Scientist: The target is YajD, a putative HNH nuclease from Clostridia. Its sequence is: MHENHYKHKKHKEWREKVLRRDKYLCQECLRYGKRISATIAHHIKPVSEYPELKYKVENGRSLCLACHNKIHPEKGGNWK

The starting nanobody is: EVQLVESGGGLVQAGGSLRLSCVASGINIRSARMAWYRQPPGNERDWVATIMRSIINYADSVKGRFTVSRDNAKNTLYLQMNSLEPEDTATYYCWDQDGFIWGQGTLVTVSS

Folding the sequences together gives this model.
């Protein structure tokens, strides 16, 4: 209970910091001039390869559901 | 490739001002999502400000004191820091989100 609760709290805090930084706007839609609400904080670098970045705000990108579904880790996650 | 080079850091007394520069190559900062982060001694990097096109967002702790701007012809991002406080002491980093690239940082020390 303590470990899972602590990890859920850290993830929620990270997600909220990312969304607040991005003014709750989908960053991909904003690139094209559209102001669409974001509901997802997406990890830019995958946590499986970069566990140290899991809660780093710079590794978060705010996306709407549609853009998040287009940017699947296998489709767009090769940042190296 | 993309390179970011920060400069303009130094020692300044509380209440003073500094302007940091970040010269970019390999990207066009006019359309890039760029940011300033800072890392106080012994602490994690903290977000300071983000700019993408005409949209600029600031962390609450610096709002009203810091101003981000850019010179597209020089491909340079600026951070004007006014009313500096000892709590602003940190290494300041320029950040390219899309490339996941950091500059090497420039140290700002604010003495009381």
């Amino acid at each position: 209970m303590h470990e899972n609760h602590y990890k859920h709290k850290k993830h929620k805090e990270w997600r909220e910091k990312v969304l607040r930084r991005d003014k709750y706007l989908c960053q991909e839609c904003l690139r094209y001039g559209k102001r669409i609400s974001a509901t997802i904080a997406h990890h830019i670098k995958p946590v499986s390869e970069y566990p140290e970045l899991k809660y780093k705000v710079e590794n978060g990108r705010s996306l709407c559901l549609a853009c998040h579904n287009k940017i699947h880790p296998e489709k767009g996650g090769n940042w190296k | 490739e993309v390179q970011l080079v920060e400069s303009g850091g130094g020692l300044v007394q509380a209440g003073g001002s500094l302007r940091l520069s970040c010269v970019a190559s390999g990207i066009n900062i006019r359309s890039a999502r760029m940011a300033w982060y800072r890392q106080p001694p012994g602490n994690e990097r903290d977000w300071v400000a983000t700019i993408m096109r005409s949209i600029i967002n600031y962390a609450d702790s610096v709002k009203g004191r810091f101003t981000v701007s850019r010179d597209n012809a020089k491909n340079t991002l600026y951070l004007q820091m006014n009313s500096l406080e000892p709590e602003d002491t940190a290494t300041y980093y320029c950040w390219d989100q899309d490339g996941f690239i950091w500059g090497q940082g420039t140290l700002v020390t604010v003495s009381s």

Where does it sit?

Colleague: Across helices, loops and a short strand, where target Leu30, Ile44 and Leu53 lie among charged residues such as Arg21, Lys23, Arg31 and Glu58. Numbering is sequential along each chain, with no antibody scheme. All structures and outcomes here are computed predictions, untested by experiment.

Scientist: Binder Asn57, in CDR2, rests against target Lys23. True or false: p.Asn57Asp would favor binding over the start, our reference.

Colleague: False; predicted binding weakens. Aspartate still touches that lysine, but gains no salt bridge that might repay partly burying its charge.

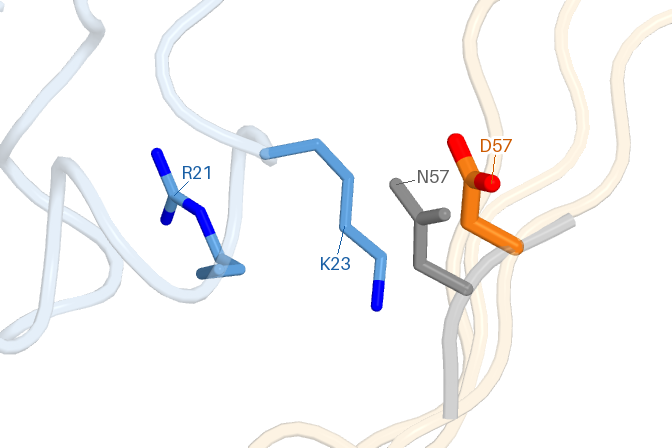
The p.Asn57Asp site, with the old side chain gray, the new orange, and target Arg21 and Lys23 blue. These views use one predicted model apiece and draw its polar contacts as dashes; only those that persist from model to model count as bonds in the text.

Scientist: Binder Asp98, in CDR3, has no steady partner. Would p.Asp98Glu bind less well?

Colleague: No, about as well in the model. The longer acid forms a salt bridge with target Arg31, perhaps too exposed to help. The reference stands.

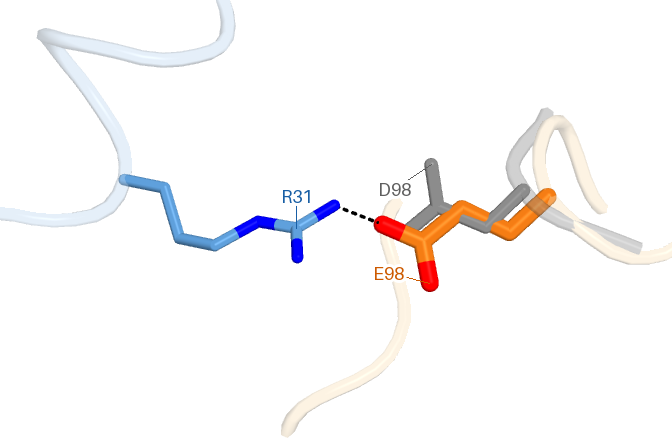
Mutation p.Asp98Glu beside target Arg31.

Scientist: In CDR2, Thr50 grazes target Arg21, and Met52 lies against target Leu30 and Arg31. Rate p.Thr50Trp + p.Met52Glu + p.Asp98Trp as positive, negative or null for affinity.

Colleague: Strongly negative, by prediction, with no reliable placement. Added bulk or an acid beside leucine could be responsible.

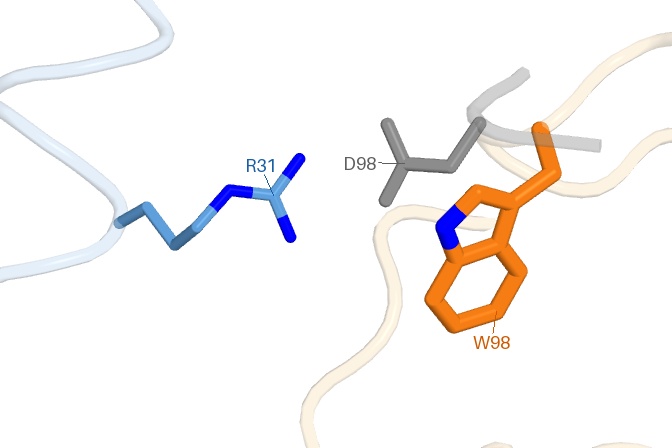
Mutation p.Asp98Trp overlaid on the earlier pose, near target Arg31.

Scientist: Binder Arg53 brushes target Arg31, while CDR3's Phe100 nestles against target Ile44, Lys45, Leu53 and Asn59. Would p.Arg53Pro + p.Asp98Tyr + p.Phe100Val favor binding?

Colleague: No, predicted binding falls sharply, and the pose is uncertain. Valine may underfill that patch, though proline could also distort CDR2.

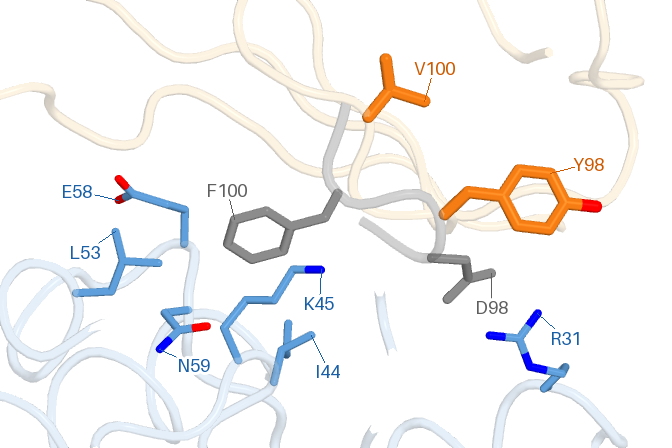
Mutations p.Phe100Val + p.Asp98Tyr overlaid on the earlier pose, near target Arg31, Ile44 and Leu53.

Scientist: Would p.Phe100His alone, at that same patch, bind less well?

Colleague: Yes, far less well in the model, with no dependable pose. Histidine's smaller, polar ring probably suits those hydrocarbon side chains poorly.

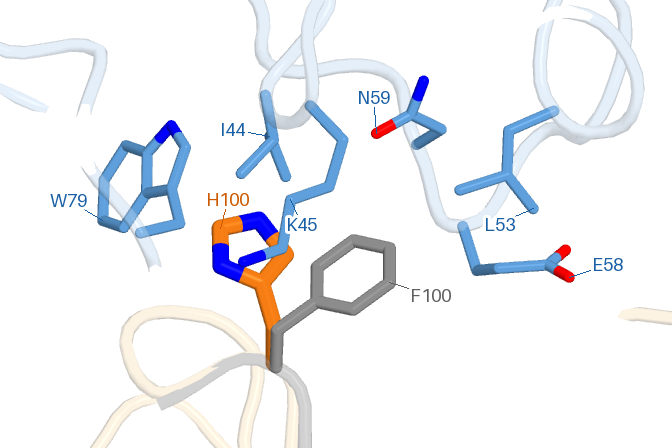
Mutation p.Phe100His overlaid on the earlier pose, near target Ile44, Lys45 and Leu53.

Scientist: Back to the binder's contacts with target Arg21 and Lys23: how does p.Thr50Lys + p.Asn57Ser + p.Asp98Glu rate?

Colleague: Strongly negative for predicted affinity, with no clear docking. The glutamate is neutral alone, so suspicion falls on the others; lysine might repel target Arg21.

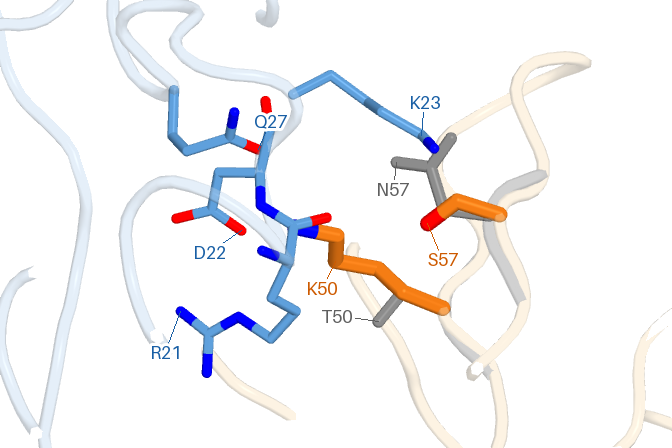
Mutations p.Thr50Lys + p.Asn57Ser overlaid on the earlier pose, near target Arg21 and Lys23.

Scientist: CDR1's Asn28 and Arg33 lack steady contacts, while binder Met52 meets target Leu30 and Arg31. True or false: p.Asn28Thr + p.Arg33His + p.Met52Val would favor binding.

Colleague: True, by prediction, and this becomes the reference. Binder His33 meets target Gln27, the valine keeps target Leu30, and binder Arg53 settles against target Arg31. The threonine finds no partner. This design alone cannot apportion credit.

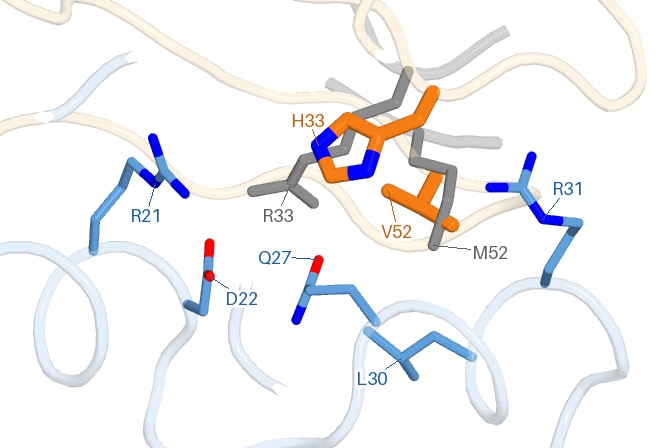
Mutations p.Arg33His + p.Met52Val with target Gln27, Leu30 and Arg31.

Scientist: Would p.His33Arg, reverting the residue against target Gln27, bind less well?

Colleague: Yes, predicted binding is far weaker and the placement unreliable. Histidine therefore matters in this background, possibly because arginine brings length and positive charge near target Arg31 and Arg61.

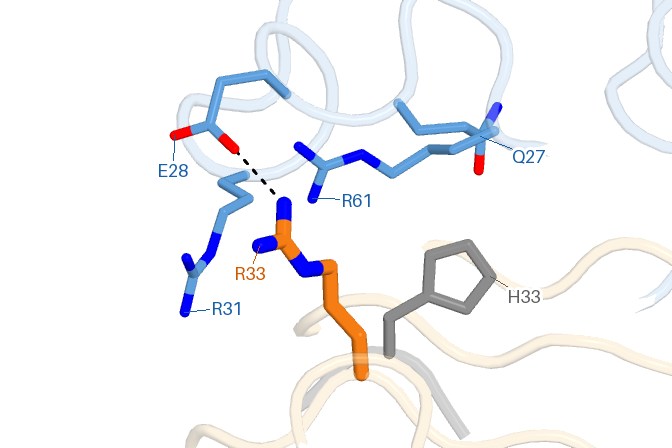
Mutation p.His33Arg with target Gln27, Glu28, Arg31 and Arg61.

Scientist: CDR2's Ile55 touches target Leu30. Rate p.Ile55Phe.

Colleague: Positive for predicted affinity, and it carries forward. The ring spans target Lys23, Leu25, Leu30 and Arg35, probably burying more nonpolar surface. Binder Asn57 also gains a hydrogen bond to target Arg21's backbone.

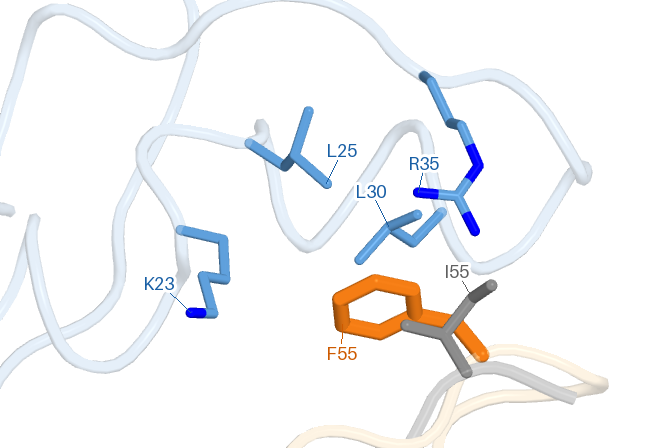
Mutation p.Ile55Phe with target Lys23, Leu25, Leu30 and Arg35.

Scientist: Next door, binder Ile56 has no lasting contact. Would p.Ile56Phe favor binding?

Colleague: No, modelled binding is about unchanged, so the reference stays. This ring finds nothing steady to lean on, although binder Arg53 gains a hydrogen bond to target Arg31's backbone.

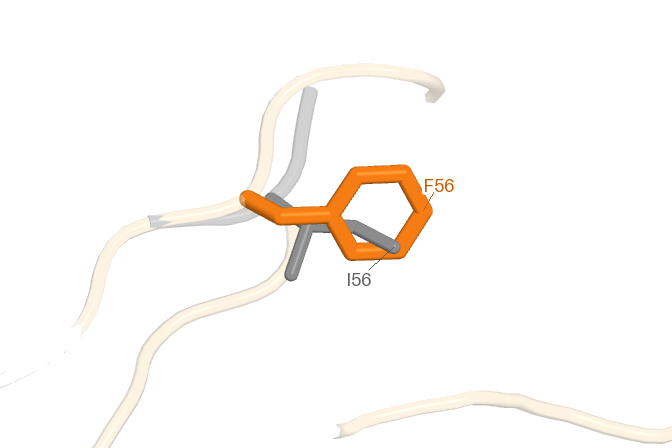
Mutation p.Ile56Phe, with no target residue close enough to draw.

Scientist: Binder Phe100 now touches target Glu58 alongside its earlier partners. Would p.Phe100Glu bind less well?

Colleague: Yes, far less well by prediction, with no trustworthy pose. It likely hurts to put a charge on a greasy patch beside another acid.

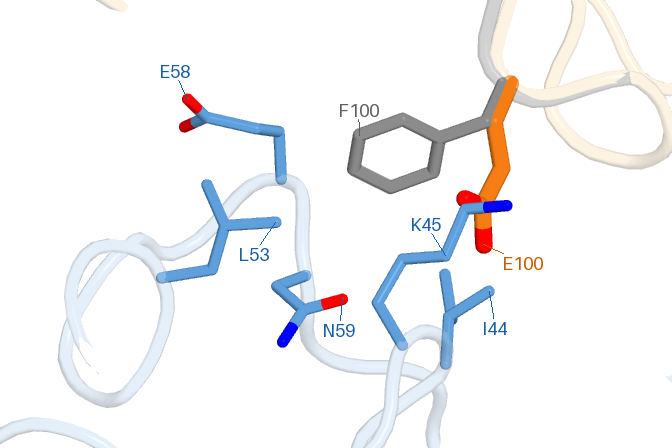
Mutation p.Phe100Glu overlaid on the earlier pose, near target Ile44, Leu53 and Glu58.

Scientist: Binder Asn57 holds target Arg21 and Lys23, binder Asp98 now pairs with target Arg31, and binder Phe100 covers its patch. Rate p.Asn57Arg + p.Asp98Asn + p.Phe100Met.

Colleague: Strongly negative in the model, and the placement is doubtful. A hydrogen bond, a salt bridge and ring packing are all at risk, so no single mutation takes the blame.

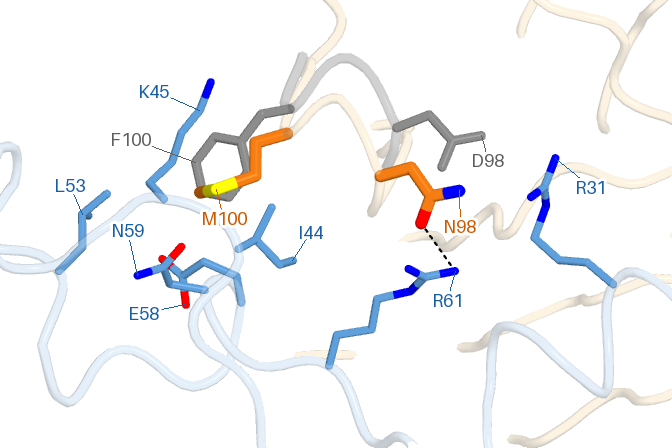
Mutations p.Phe100Met + p.Asp98Asn with target Arg31, Ile44 and Leu53.

Scientist: Binder His33 meets target Gln27, binder Phe55 covers the surface around target Leu25, and CDR3's Gln97 touches target Ile44 and hydrogen-bonds to target Arg61. True or false: p.His33Thr + p.Phe55Leu + p.Gln97Val would favor binding.

Colleague: False; it is expected to disfavor binding. On the target, threonine only skims Arg31, leucine keeps just Leu30, and valine hardly reaches Ile44. Binder Asn57 loses its hydrogen bond too. The thinner interface plausibly explains the decline.

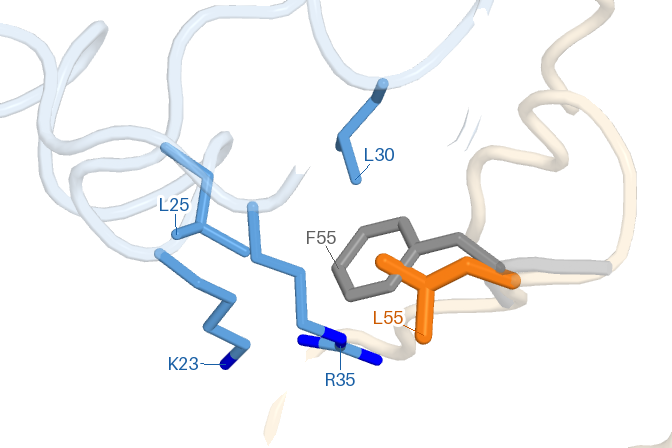
Mutation p.Phe55Leu with target Lys23, Leu25, Leu30 and Arg35.

Scientist: Would p.Phe100Leu, replacing the ring over target Ile44 and Leu53, bind less well?

Colleague: Yes, much less well, as computed. Leucine keeps target Ile44 and Lys45 but misses Leu53, Glu58 and Asn59, while binder Gln97 stops packing against target Arg61. Hydrophobicity alone seems insufficient without the ring's breadth.

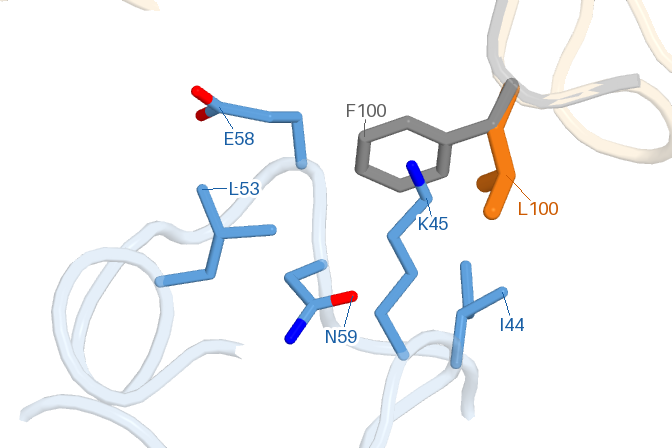
Mutation p.Phe100Leu with target Ile44, Lys45, Leu53, Glu58 and Asn59.

Scientist: Binder Val52 sits against target Leu30. Rate the reversion p.Val52Met.

Colleague: Positive for predicted affinity, giving a new reference. Methionine touches the same leucine, but binder Phe55 adds target Asp22, binder Ile56's backbone hydrogen-bonds to target Lys23, and binder Asn57 bonds to target Arg20's backbone. The flexible side chain may let CDR2 seat more closely.

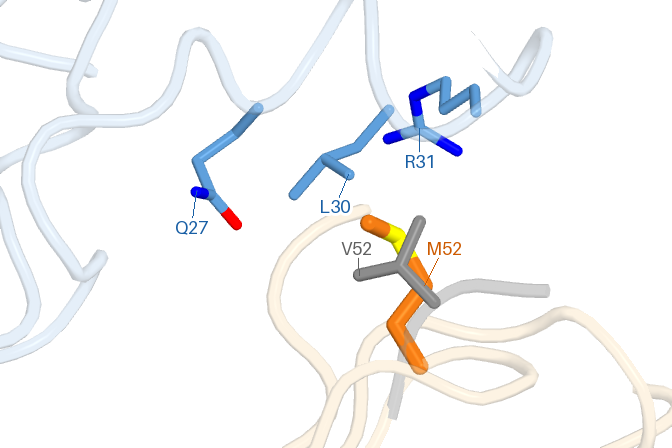
Mutation p.Val52Met with target Gln27, Leu30 and Arg31.

Scientist: Binder Arg53 grazes target Arg31, binder Asp98 forms a salt bridge with it, and binder Phe100 occupies its usual patch. Would p.Arg53Asp + p.Asp98Tyr + p.Phe100Leu favor binding?

Colleague: No, predicted binding is far worse, with no convincing pose. The leucine, damaging alone, may suffice, and tyrosine cannot keep the salt bridge.

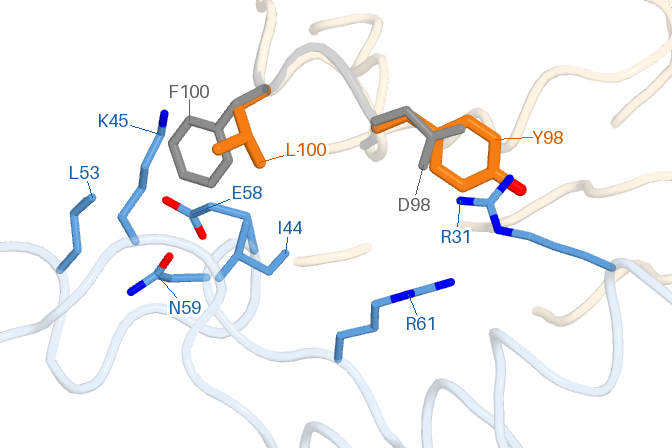
Mutations p.Phe100Leu + p.Asp98Tyr overlaid on the earlier pose, near target Arg31, Ile44 and Leu53.

Scientist: Which design is best overall?

Colleague: The one carrying p.Asn28Thr + p.Arg33His + p.Ile55Phe, predicted to bind far better than the start, with a confidently modelled interface: EVQLVESGGGLVQAGGSLRLSCVASGITIRSAHMAWYRQPPGNERDWVATIMRSFINYADSVKGRFTVSRDNAKNTLYLQMNSLEPEDTATYYCWDQDGFIWGQGTLVTVSS

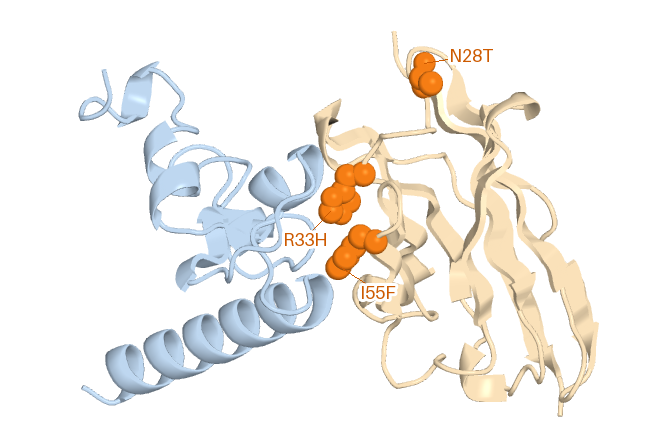
The final complex, with the target pale blue, the binder pale orange and side chains differing from the start as orange spheres.

Scientist: What does this target want from a binder?

Colleague: The predictions favor two broad, nonpolar rings: binder Phe100 over target Ile44 and Leu53, and binder Phe55 over target Leu25 and Leu30. They also prefer histidine to arginine at binder position 33, methionine to valine at 52, and asparagine to aspartate at 57, where the amide bonds to the target's backbone. Binder Gln97 and Asp98 engage target Arg61 and Arg31 respectively, while binder Thr28 has no evident role.

Framework residues Tyr37, Trp47 and Trp102, with CDR3's Trp95, cover target Arg21 and Glu58, and binder Glu44 pairs with target Lys56, though no mutation probes their worth. The predictions give no reason to add a ring where it cannot reach the target, and argue most consistently against smaller or polar replacements for binder Phe100.